# Design review: a helical minibinder against bacterial shikimate kinase

The target was bacterial shikimate kinase, which phosphorylates shikimate on the route to the aromatic amino acids.

Target sequence: MLVVLVGMMGAGKTTVGREYAKRHQMRFVDCDHEIEARTGVKVPTIFEIEGEAGFRRRESQLLDELTHETGLVLATGGGVVLDPANRAVLAARGIVVYLNVPTQVLWERTRNDRNRPLLQVSNPRERIESLYRERDPLYREVADIIVDGGRGNPGGMVRQVEKAIQNFHKKTCEH

Starting binder, 67 residues: DEEEELIEFLYRSVEYFKRKIIKAAKIKEKNGMMKEEDKEQVIENVEQLAKNAKRYIEELEKKIKSQ

The site ran from a target helix bearing P84, R87, A88, A91 and A92, across a middle region around G94, I95 and E141 to D144, to the C-terminal stretch from F168 to H175. The binder lay along it using its first helix and the loop that followed.

Every structure and every effect on binding here was a computer prediction, and none was measured. Each candidate was built on the best design so far, called the template, and judged against it.

## The C-terminal stretch and the patch at I95

The first candidate was E8->D/E15->Q. On the binder's first helix, E8 only grazed target C173, while E15 rested against target T172. Engineered into the template, the pair was predicted to leave binding about the same, and it was not kept. D8 made no lasting contact and Q15 still met T172, suggesting that this contact did not need a negative charge.

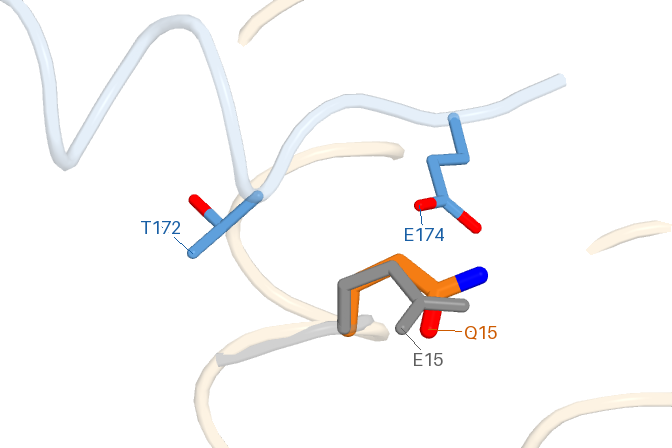
Binder E15->Q beside target T172 and E174, with the old side chain gray, the new one orange and target residues blue. Dashes in these pictures mark polar contacts in a single prediction; only those that persist from model to model count as bonds in the text.

Y16->T/K30->Y changed two separate contacts. Binder Y16 lay against target I95 and F168 and hydrogen-bonded to the G94 backbone, while binder K30 formed a salt bridge with target E141. Relative to the template, predicted binding deteriorated. The candidate could not be placed reliably on the target, so the loss of the ring, the charge pair or both may have been responsible.

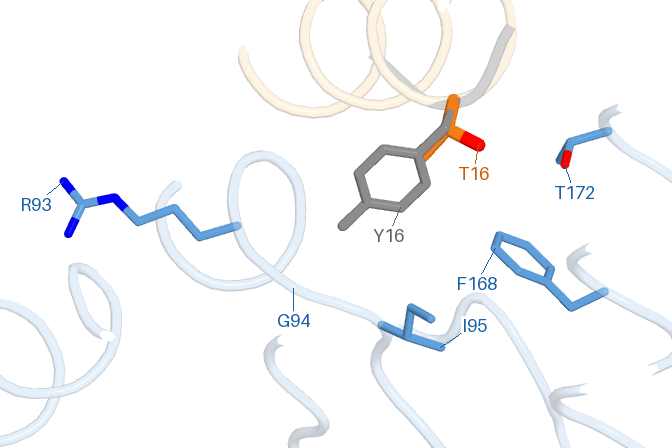
Binder Y16->T, laid onto the template's pose, near target G94, I95 and F168.

Y16->F removed only the hydroxyl through which binder Y16 bonded to target G94. In terms of predicted binding, it was an improvement, and it became the template. F16 retained the contacts with target I95 and F168, and binder K20 settled against target D144. The ring was evidently the useful part, and the hydrogen bond may not have repaid the cost of taking the hydroxyl out of water.

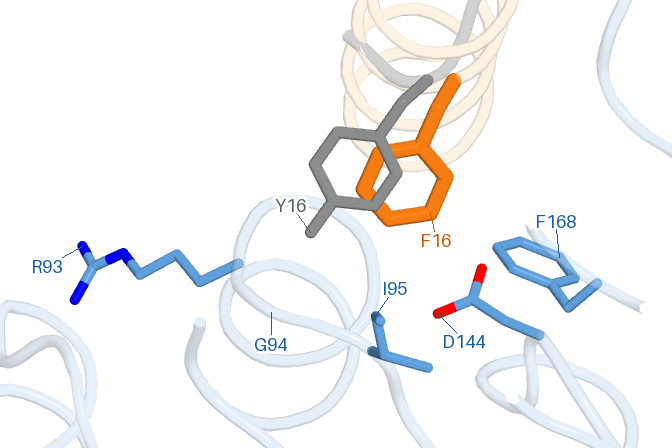
Binder Y16->F among target G94, I95, D144 and F168.

R12->Q replaced a binder arginine that bonded to the backbone of target H169 and touched K170, T172 and C173. The edit was predicted to be roughly neutral for binding, so the template stood. Q12 kept the backbone bond and lay against H169, T172 and C173, while binder E8 gained contact with C173. An uncharged polar side chain seemed able to do much the same job.

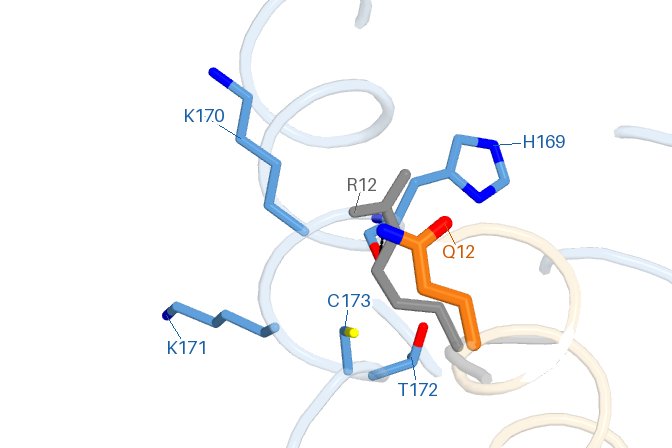
Binder R12->Q beside target H169, K170, T172 and C173.

## The surface around R87 and A91

I27->V trimmed one carbon from a binder residue that sat against target R87, A88 and E141. When assessed, this candidate outperformed the template in modelled binding and replaced it. V27 touched R87, A91 and E141. Elsewhere, binder E15 and R19 gained contact with target T172 and binder K30 pressed against E141, while binder K20 lost its packing against A91. The smaller side chain may have let the whole helix settle a little differently.

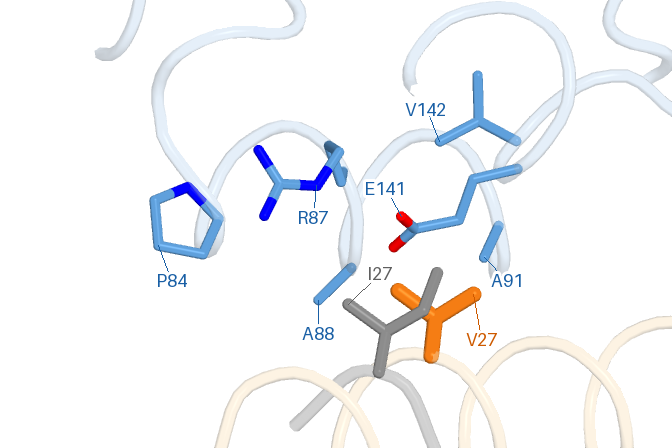
Binder I27->V among target R87, A88, A91 and E141.

V27->H/K54->T altered that same valine, lodged against target R87, A91 and E141, and a lysine on the binder's second helix that just brushed target H175. The computed expectation was that the pair weakened binding greatly. No dependable bound arrangement emerged. A larger, more polar ring plausibly fitted poorly where valine had sat, although the two edits were not separated.

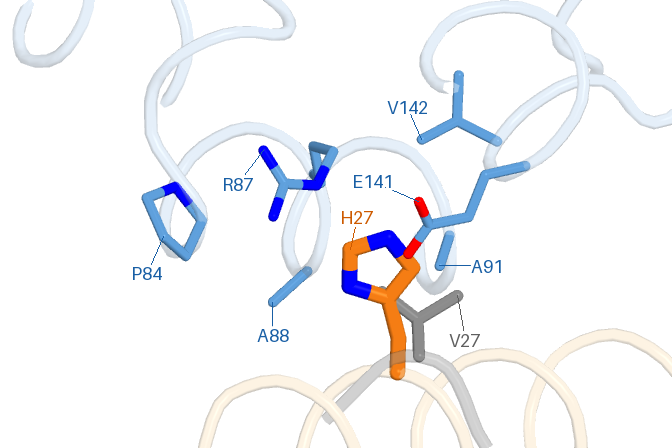
Binder V27->H near target R87, A91 and E141.

A24->D put a charge on a binder position that nestled against target A91 and A92. Built into the template, it loosened predicted binding. D24 touched only A92, and binder M33 lost target A88, although binder K23 gained a hydrogen bond to the target E141 backbone. The target's alanine methyl groups probably offered a carboxylate little in exchange for the water it had to shed.

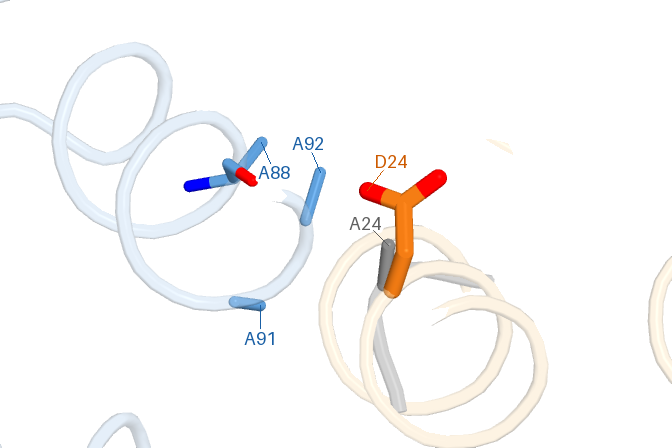
Binder A24->D facing target A88, A91 and A92.

## The two ends of the site

R12->Q came up again, now on the template carrying V27, where binder R12 touched target H169 and C173. Predicted binding persisted essentially unchanged, and the edit was again left out. Q12 touched only C173, which binder E8 also reached. The repeat supported the view that a positive charge here contributed little.

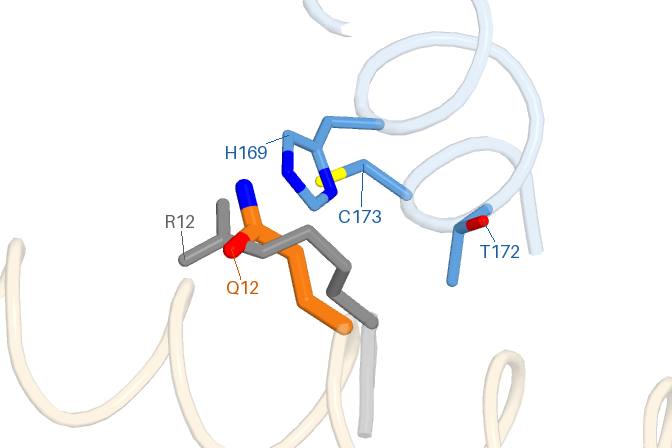
Binder R12->Q near target H169, T172 and C173.

A24->F/M33->L acted at the other end, where binder A24 met target A91 and A92, and M33 in the binder's loop covered target P84, A85 and A88. For predicted binding, this was a large step backward. F24 touched A88 and A92 but not A91, and L33 reached only P84. The ring may have propped the helices apart, or branched leucine may have lacked methionine's reach, and the result could not distinguish the two.

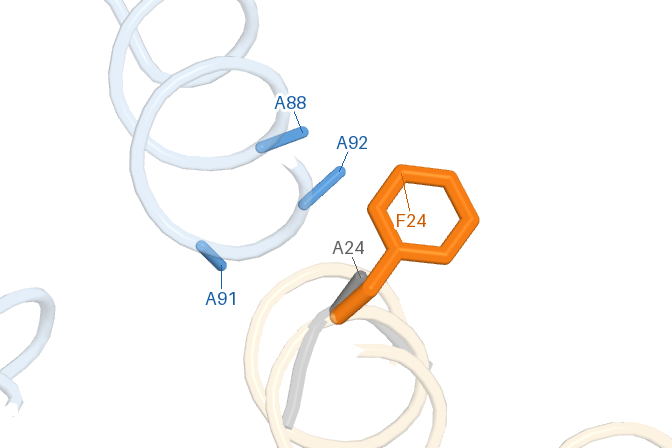
Binder A24->F facing target A88, A91 and A92.

## D144 and its flanks

K23->F replaced a binder lysine that touched target V142, hydrogen-bonded to the A143 backbone and formed a salt bridge with D144. The edit was predicted to be highly detrimental to binding. F23 lay against target A91, E141 and V142, but both polar links disappeared, and binder K20 no longer packed against D144. Nonpolar contact was apparently a poor substitute for an amino group that could serve both a carbonyl and a carboxylate.

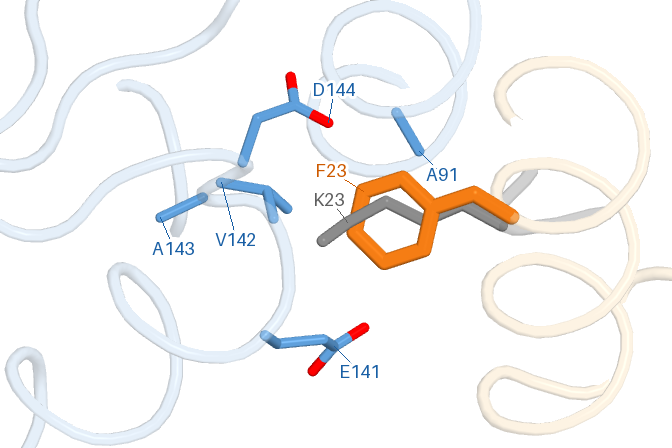
Binder K23->F among target A91, E141, V142, A143 and D144.

R12->Y/V27->Y introduced tyrosines where binder R12 touched target H169 and C173 and binder V27 touched target R87, A91 and E141. On assessment, the candidate fell far short of the template in predicted binding, and its position on the target was uncertain. Crowding at position 27 would fit the earlier histidine result and the preference for valine over isoleucine, but this pair alone could not assign the blame.

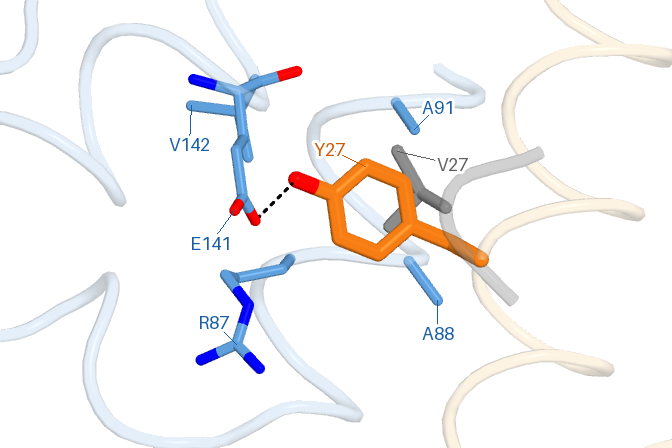
Binder V27->Y near target R87, A88, A91 and E141.

R19->Y/Q48->E changed binder R19, which leaned on target T172, and Q48, a second-helix residue with no persistent target contact. The expectation from modelling was that the pair strengthened binding, and both edits entered the template. Y19 hydrogen-bonded to target D144 and lay against D144 and F168, while binder K20 gave up its packing against D144. E48 stayed clear of the target. Tyrosine was the likelier contributor, offering a ring to F168 and a hydroxyl to D144, though an effect of E48 was not excluded.

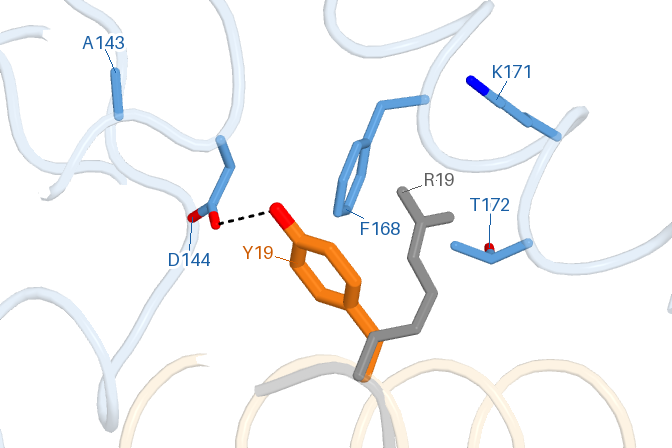
Binder R19->Y beside target D144, F168 and T172.

In R12->F/K20->H, the outgoing binder R12 touched only target C173. Binder K20 bonded to the backbones of target L90, A91 and G94, lay along A92 and R93, and paired with the charge of D144. Relative to the template, predicted binding deteriorated sharply, with no trustworthy placement of the binder. Histidine, shorter and mostly uncharged, probably could not reproduce the lysine's network, although F12 may also have contributed.

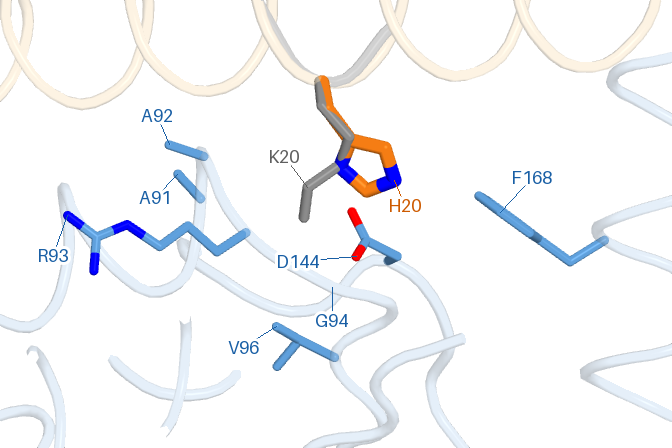
Binder K20->H, laid onto the template's pose, near target A91, G94 and D144.

## Around H169 and F168

R12->Y/K39->M replaced binder R12, still touching just target C173, and K39, which sat on the second helix without a stable target contact. In terms of computed binding, the pair improved on the template and was carried forward. Y12 hydrogen-bonded to target H169 and rested on H169, T172 and C173, while M39 remained off the interface. The ring's broader contact was the likely reason, though it was not tested alone. This also pointed to V27->Y as the liability in the earlier double-tyrosine candidate.

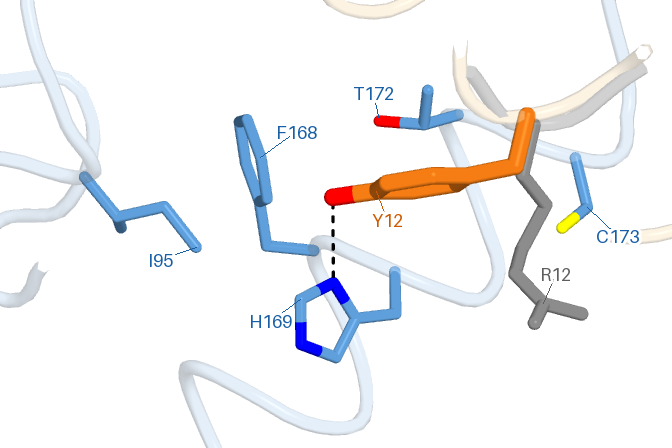
Binder R12->Y beside target H169, T172 and C173.

Y19->A removed the binder side chain that bonded to target D144 and lay against D144 and F168. Once assessed, the candidate underperformed the template in predicted binding. A19 had no lasting contact with the target. As a single edit, it supported the inference that the tyrosine itself was useful in spanning those two residues.

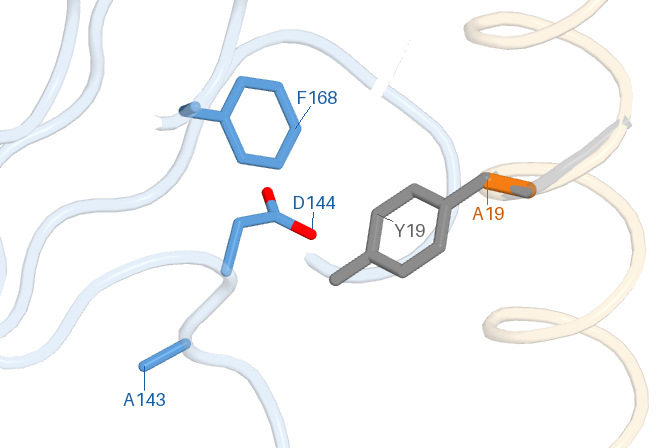
Binder Y19->A near target A143, D144 and F168.

Y11->R/F16->I replaced two binder rings, Y11 against target H175 and F16 against target I95 and F168. The prediction was that the pair weakened binding. R11 found no steady partner, and I16 touched F168 and T172 but lost I95. Either loss of aromatic packing could have accounted for the decline.

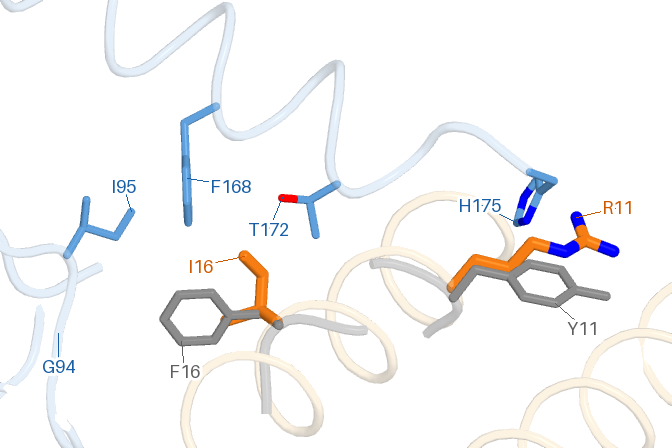
Binder Y11->R/F16->I with target I95, F168, T172 and H175.

## The backbone around G94 and A143

K20->Y/K23->N changed both binder lysines that formed salt bridges with target D144. K20 also bonded to the target backbone at L90, A91 and G94, and K23 at A143. Engineered into the template, the pair greatly loosened predicted binding, and no bound geometry could be assigned with confidence. Losing both positive charges was a plausible cause, in line with the other candidates that removed either lysine, and the bulk of tyrosine may have added to it.

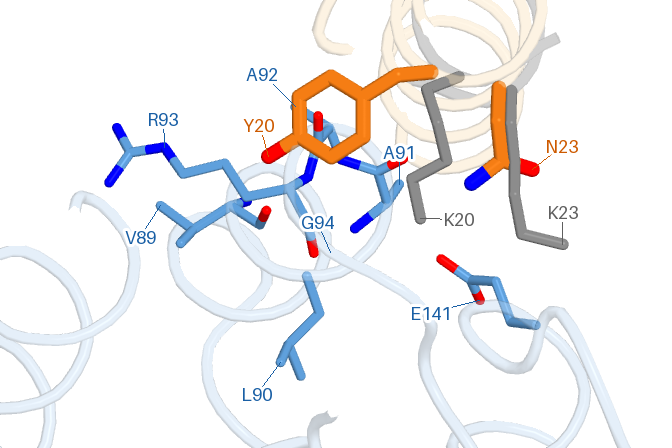
Binder K20->Y/K23->N, laid onto the template's pose, near target L90, A91, G94 and E141.

## The whole interface

The best design was the template established by R12->Y/K39->M. It carried R12->Y/Y16->F/R19->Y/I27->V/K39->M/Q48->E relative to the starting binder and was predicted to bind far better, with a confidently modelled interface.

Final sequence: DEEEELIEFLYYSVEFFKYKIIKAAKVKEKNGMMKEEDMEQVIENVEELAKNAKRYIEELEKKIKSQ

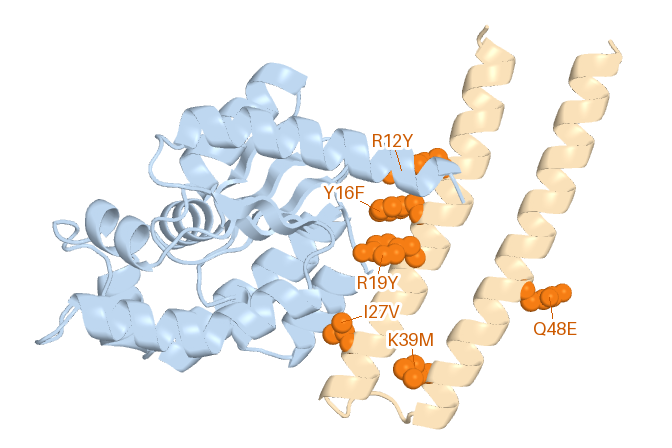
The final complex, with the target pale blue, the binder pale orange and side chains that differ from the start shown as orange spheres.

The predictions favored a binder helix centered on lysines at positions 20 and 23, whose amino groups reached both target D144 and nearby backbone carbonyls. Toward the target's C-terminal stretch they favored aromatic side chains: phenylalanine over tyrosine at 16 against I95 and F168, tyrosine at 19 between D144 and F168, and probably tyrosine at 12 against H169. Toward target A91 they favored small nonpolar residues, with alanine at 24 and valine at 27.

Binder Y11, K30 and M33 made contacts at the margins but were only edited alongside other residues, so their individual value remained open. M39 and E48 came along without a demonstrated role. The changes to avoid, on these predictions, were replacing either central lysine, removing the ring at 19 or placing an acid at 24. On the less direct evidence of paired edits, they also disfavored losing the ring at 16 and putting a bulky ring at 24 or 27.